The target is 6,7-dimethyl-8-ribityllumazine synthase from Bacteria candidate phyla.

Target sequence: MTQIPNKSKVSTFDASGWKIGIVVAQFNSNITKQLLKNVLQRAKDYKINRSDIEVIHVAGSVEIPLLLQTMAKKGTYDALVALGCVVKGETAHFDYVCKYATEGILRVQLDHCMPIAFGVLMCDNFDQAESRTHLSGEHLDAVLHQAKATKSLK

Starting minibinder sequence: GREYYVYLYPYYNSKGKKSYIRQIYADPDDEEDIDFVTIMPKKNGKYKLRDPDNKVYIYKVNSEEELEELIEKGKKILEEYRKKEGLK

A model of the two together, with the target as the first chain:
Amino acid sequence: MTQIPNKSKVSTFDASGWKIGIVVAQFNSNITKQLLKNVLQRAKDYKINRSDIEVIHVAGSVEIPLLLQTMAKKGTYDALVALGCVVKGETAHFDYVCKYATEGILRVQLDHCMPIAFGVLMCDNFDQAESRTHLSGEHLDAVLHQAKATKSLK
Amino acid sequence: GREYYVYLYPYYNSKGKKSYIRQIYADPDDEEDIDFVTIMPKKNGKYKLRDPDNKVYIYKVNSEEELEELIEKGKKILEEYRKKEGLK
Repeated sequence: MTQIPNKSKVSTFDASGWKIGIVVAQFNSNITKQLLKNVLQRAKDYKINRSDIEVIHVAGSVEIPLLLQTMAKKGTYDALVALGCVVKGETAHFDYVCKYATEGILRVQLDHCMPIAFGVLMCDNFDQAESRTHLSGEHLDAVLHQAKATKSLK
Repeated sequence: GREYYVYLYPYYNSKGKKSYIRQIYADPDDEEDIDFVTIMPKKNGKYKLRDPDNKVYIYKVNSEEELEELIEKGKKILEEYRKKEGLK
């Protein structure tokens, strides 16, 4: 228990051929690039080819839901991933940005029956955000397993 | 060798002071270049370095010259990673 640069991870499965859409906010790009990196690295563990992953950049977290809805309506993705970072001290509208993104992403997921990973970090400060960048890989794990379960129900 | 680029990203730390995260890239204009080294200031003259494999190192930096040495170390770490991954 004293080691482990890597803790035990959720079981992967063969998701070769799956199409993944990722919407990445450019606000706080130093953090969101790390979130994206972690997702792309973890996707390899599921045998998802980089060519089957579409990455679209948007200005900030409030711009994420509309792009997700557009992707969901295309009907070509097996799962979507939202990546963003909102830090309380950097926006006067922290609560509204967080609420807007959270409710918008939830609405798209339910309205379109599209599994969406909620990878928007909402942090008190930058140190916290930087320390939490690994979570995007875990969010990918969750959404891929959710998509697999959804597909098994038809 | 190739040249590596250092990007400075301003942010406000927990005390409200403007500070900078440094990210080292091989191709700074490629938004999809995700193989980078991050160097972030911490308290008491320490800096956290995160390599492309997410391994974290802590360094005490006592001068601007030592910071430049840490940045050069980051470039070497990125170069070694890229060779390991077959990126050239």

All structures and binding effects here are computed predictions, not measurements.

What happens when the binder's lysine 42 is changed to serine, arginine 50 to alanine and tyrosine 81 to leucine?

Prediction: Predicted binding is far weaker, and the starting design remains the running best. Before mutation, the strand residues Lys42 and Arg50 form salt bridges with target Asp127 and Glu130, respectively, while helical Tyr81 makes no lasting contact. The variant cannot be placed reliably on the target. Removing positive charge opposite an acidic patch is a plausible cause, though no mutation is isolated.

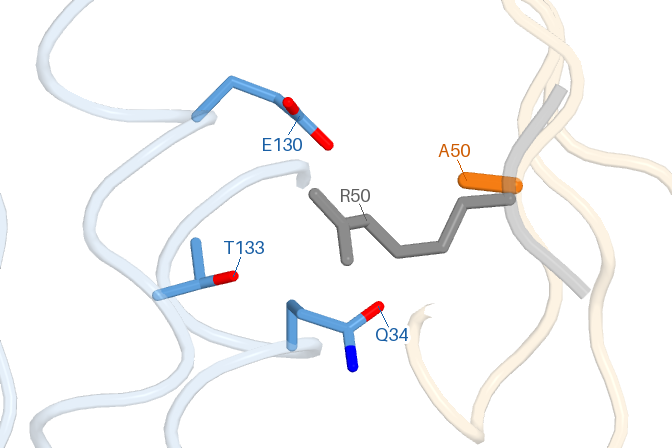
Arginine 50 to alanine, overlaid on the earlier design's pose near Gln34, Glu130 and Thr133, with the old side chain gray, the new one orange and target residues blue. Here and below, any dashes link polar atoms that lie close in one sampled model; the text counts only contacts that most of the models share.

What does changing glutamate 32 to aspartate do in a binder loop?

Prediction: Predicted affinity rises, and this becomes the running best. Aspartate keeps the salt bridge to target Arg50 and adds a hydrogen bond to target His57. The shorter side chain probably positions its carboxylate to serve both. Nearby, binder Asp30 gains a backbone hydrogen bond with target Lys33.

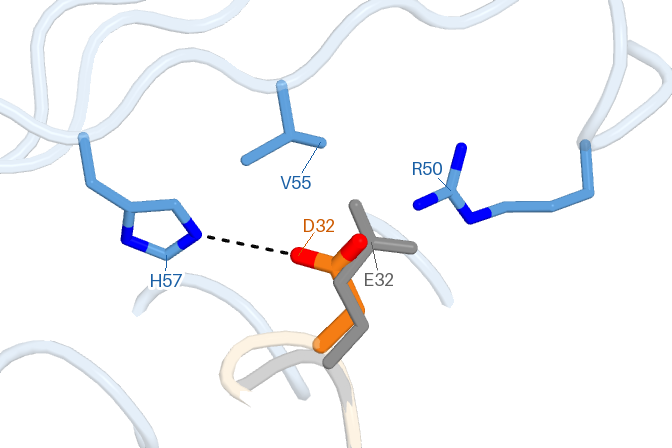
Glutamate 32 to aspartate, with target Arg50, Val55 and His57.

How does the binder respond to tyrosine 9 to aspartate, glutamate 31 to lysine and valine 56 to glutamate?

Prediction: The combination is predicted to be beneficial and is carried forward. Strand position 9 still rests against target Asn30 and now hydrogen-bonds to it. Loop position 31 stays against target His57 but loses its hydrogen bond to target Gln26. Glu56 brings a potentially repulsive charge near target Glu130, where valine had no regular contact.

Elsewhere, binder Ser14 gains hydrogen bonds to target Asp127 and binder Asp32 meets target Val55, while the Asp30 bond and some packing by binder Phe36 and Met40 disappear. The new polar contacts may outweigh the costs, but credit cannot be divided.

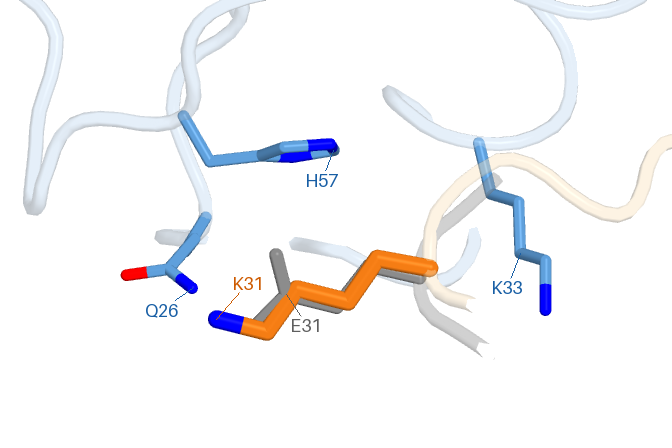
Glutamate 31 to lysine, with target Gln26, Lys33 and His57.

What follows from isoleucine 34 to valine in the same binder loop as Asp32?

Prediction: The variant is predicted to bind more tightly and becomes the running best. Isoleucine lies against Lys37 and Leu40 of a target helix; valine touches these and Leu36 too. Binder Asn54 also settles against target Lys37. A slightly smaller branched group seems to fit this greasy patch more snugly.

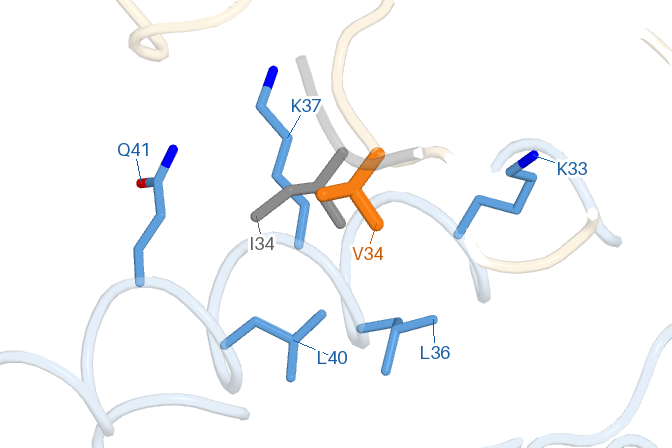
Isoleucine 34 to valine, with target Lys33, Leu36, Lys37, Leu40 and Gln41.

What about the binder mutations asparagine 13 to leucine, valine 34 to alanine and aspartate 53 to tyrosine?

Prediction: Predicted affinity falls, so the running best stands. Ala34 retains target Lys37 and Leu40 but misses Leu36. Leu13 and Tyr53 lose their predecessors' glancing contacts, with target Asp127 and with target Lys37 and Gln41, respectively. Binder Ser14 lets go of Asp127, and binder Ile21 of target Phe126, although binder Tyr11 and Phe36 gain hydrogen bonds. Alanine may be too small, but the other mutations could also be responsible.

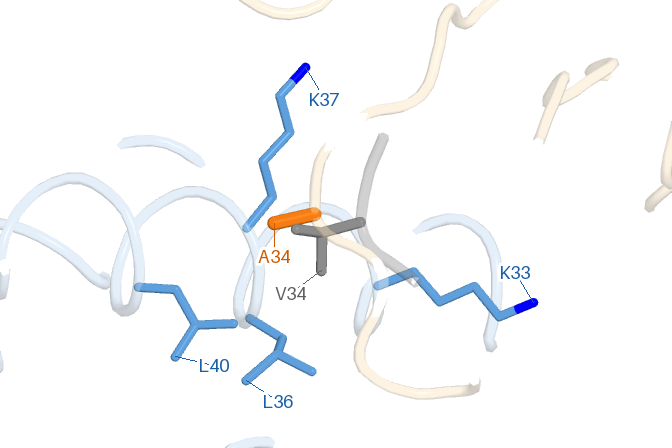
Valine 34 to alanine, with target Lys33, Leu36, Lys37 and Leu40.

What is the effect of glutamine 23 to phenylalanine on the binder's second strand?

Prediction: This is predicted to be strongly deleterious and is not kept. Glutamine nestles against target Asn30 and hydrogen-bonds to its backbone; with phenylalanine, no dependable binding arrangement emerges. The ring cannot make that bond and may be too bulky for the space.

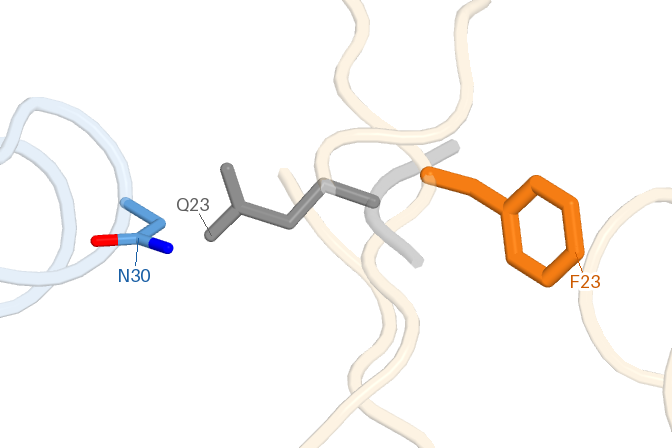
Glutamine 23 to phenylalanine, overlaid on the earlier design's pose beside target Asn30.

How does the binder fare with tyrosine 7 to arginine, aspartate 9 to tyrosine and glutamine 23 to serine?

Prediction: Predicted binding is about the same, leaving the running best in place. Position 7 makes no stable contact either way, and Tyr9 touches target Asn30 as aspartate does. Ser23 gives up glutamine's contacts with Asn30. Binder Asp30 regains its bond to target Lys33, while binder Asp32 leaves target Val55. Unless the other mutations compensate, the Gln23 bond appears dispensable, pointing to bulk as phenylalanine's problem.

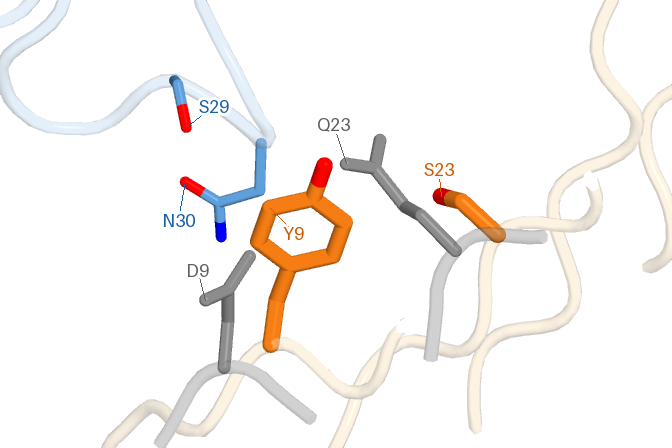
Aspartate 9 to tyrosine and glutamine 23 to serine, with target Ser29 and Asn30.

Does tyrosine 7 to glutamate, on the binder's first strand, matter?

Prediction: It is predicted to be neutral and is not adopted. Neither side chain engages the target consistently, which probably explains why the added charge matters little. Binder Asp9 stops resting on target Asn30, without evident cost.

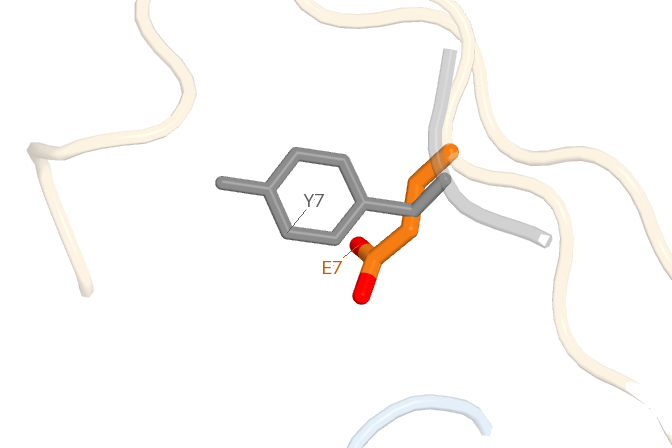
Tyrosine 7 to glutamate, with no target residue close enough to draw.

What comes of methionine 40 to isoleucine on the binder's third strand?

Prediction: Predicted affinity holds steady, as does the running best. Both residues lie against target Glu130, suggesting that either nonpolar shape can cover the carbon portion of that side chain.

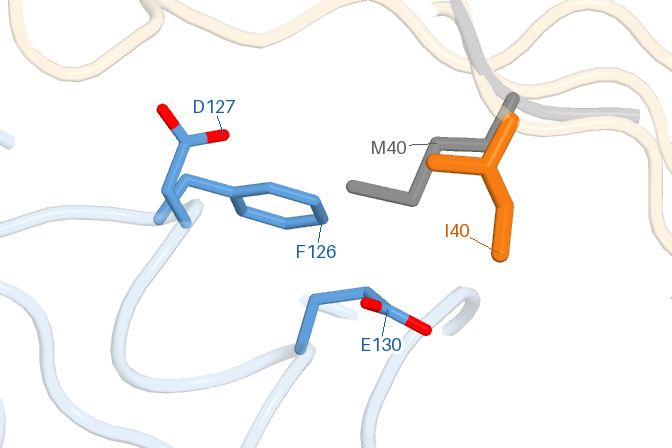
Methionine 40 to isoleucine, with target Phe126, Asp127 and Glu130.

What does tyrosine 11 to serine do on the binder's first strand?

Prediction: The variant is predicted to bind more weakly and is set aside. Both residues touch target Phe126, so a lost partner is not the explanation. An aromatic ring probably buries much more of that phenylalanine than small, polar serine can.

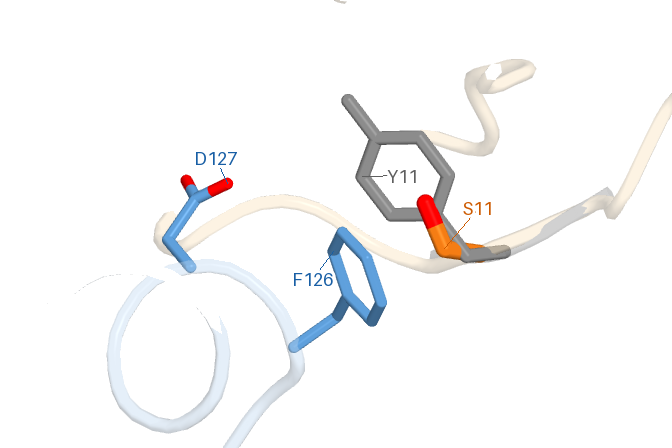
Tyrosine 11 to serine, with target Phe126 and Asp127.

What if the binder combines tyrosine 7 to glutamate, methionine 40 to isoleucine and proline 41 to lysine?

Prediction: Predicted binding is stronger, and all three mutations enter the running best. Position 40 stays against target Glu130, while positions 7 and 41 form no persistent contacts before or after. Binder Asp9, Ser14 and Asp32 actually shed some interactions, so the contacts do not explain the gain. The first two mutations are predicted to be neutral alone. Replacing proline may relax the third strand, but that mutation is never tried by itself.

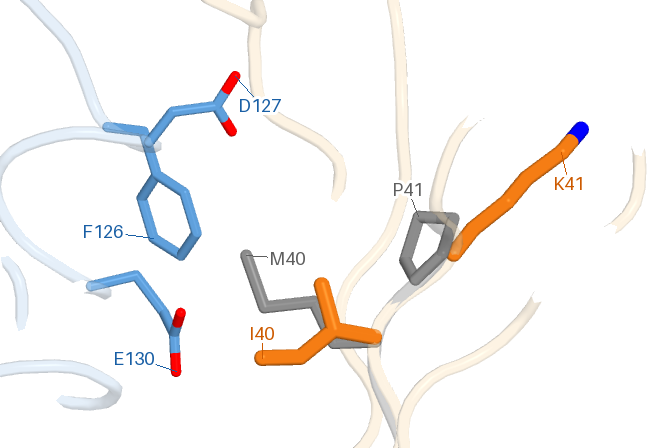
Methionine 40 to isoleucine and proline 41 to lysine, with target Phe126, Asp127 and Glu130.

What happens with aspartate 32 to glutamate in this version of the binder?

Prediction: The reversal is predicted to be deleterious, so Asp32 stays. Glutamate keeps the salt bridge to target Arg50 and touches target Val55, but loses the hydrogen bond to target His57. This mirrors the earlier swap and suggests that length matters as well as charge.

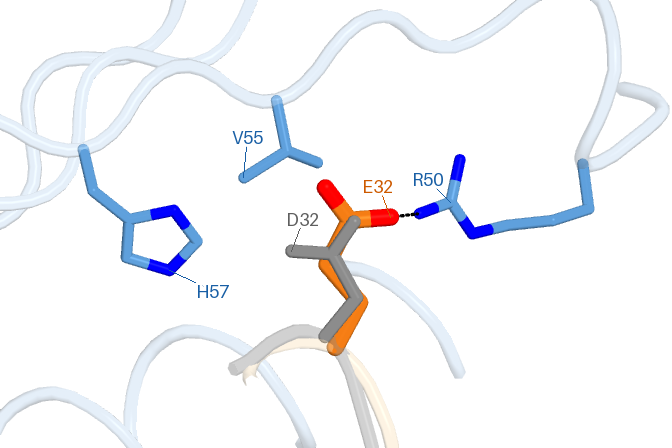
Aspartate 32 to glutamate, with target Arg50, Val55 and His57.

How does tyrosine 12 to isoleucine affect the binder's first strand?

Prediction: Predicted affinity is essentially unchanged, and the running best keeps tyrosine. Either residue only grazes target Phe126, so this position seems less important than neighboring Tyr11. Binder Ser14 adds hydrogen bonding and packing with target Asp127, without a clear benefit.

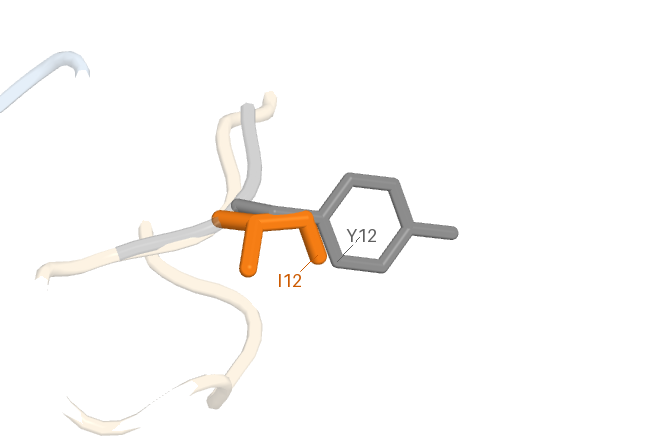
Tyrosine 12 to isoleucine, with no target residue close enough to draw.

What results from the binder mutations tyrosine 4 to leucine, leucine 8 to alanine, lysine 42 to leucine and proline 52 to tryptophan?

Prediction: Together they are predicted to be beneficial, giving a new running best. Positions 4, 8 and 42 lack regular target contacts before and after; Lys42 has already lost its original salt bridge. Loop position 52 keeps its backbone hydrogen bond to target Lys37 but loses that to Gln41. Binder Ser14 regains a hydrogen bond to target Asp127, binder Lys43 leans against the same residue, and binder Glu56 no longer sits near target Glu130. These indirect shifts may explain the gain, though no single mutation can claim it.

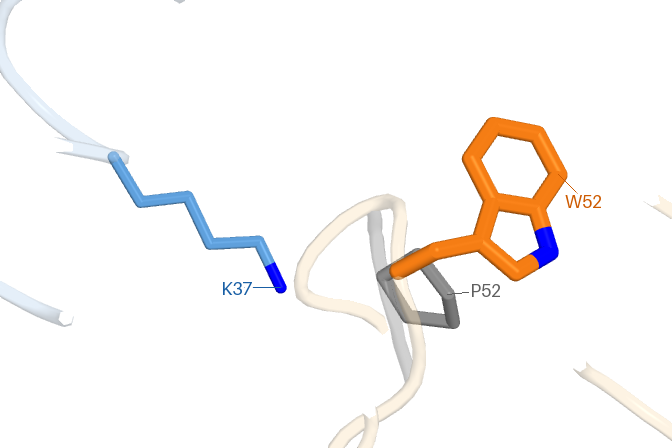
Proline 52 to tryptophan, with target Lys37.

Does lysine 43 to arginine, in a binder loop, make a difference?

Prediction: The mutation is predicted to be neutral and is not retained. Both long, positive side chains rest against target Asp127 and appear interchangeable. Binder Phe36 loses contact with target Gln34, at little apparent cost.

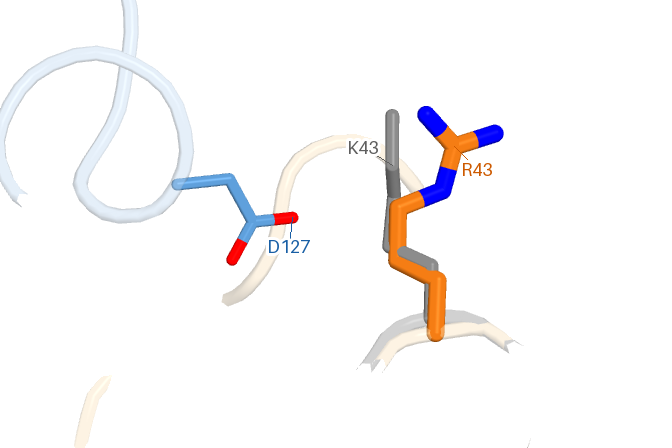
Lysine 43 to arginine, with target Asp127.

The overall best design comes from the trial that introduces Trp52. It is predicted to bind far more tightly than the starting design, with a confidently modelled interface.

Final sequence: GRELYVEADPYYNSKGKKSYIRQIYADPDDKDDVDFVTIIKLKNGKYKLRDWDNKEYIYKVNSEEELEELIEKGKKILEEYRKKEGLK

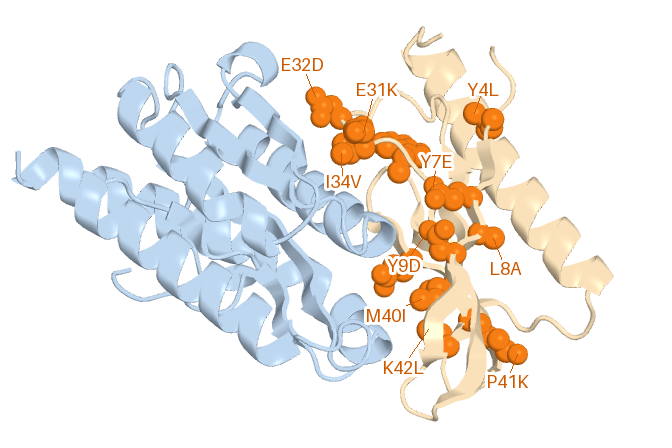
The final complex, with the target pale blue, the binder pale orange and side chains that differ from the start as orange spheres.

For this target, the predictions favor closely fitted side chains. Binder position 32 suits aspartate, which bridges target Arg50 and His57, and position 34 suits valine against target Leu36, Lys37 and Leu40. Binder Phe36 covers the same helix, while Asp51, Trp52 and Asn54 hydrogen-bond along it. Binder Asp9 and Gln23 bond to target Asn30, although tyrosine and serine there are tolerated in one combination.

Around target Phe126, the models favor aromatic Tyr11 on the binder, accompanied by Ile21 and a nonpolar residue at 40. Target Glu130 pairs with the binder's positive Lys48 and Arg50, and target Asp127 is met by binder Ser14 and lysine or arginine at 43.

The predictions argue against phenylalanine at binder position 23, serine at 11 and glutamate at 32. With less certainty, since these come only in combinations, they also discourage shrinking position 34 to alanine and stripping positive charge from opposite the target's acidic patch.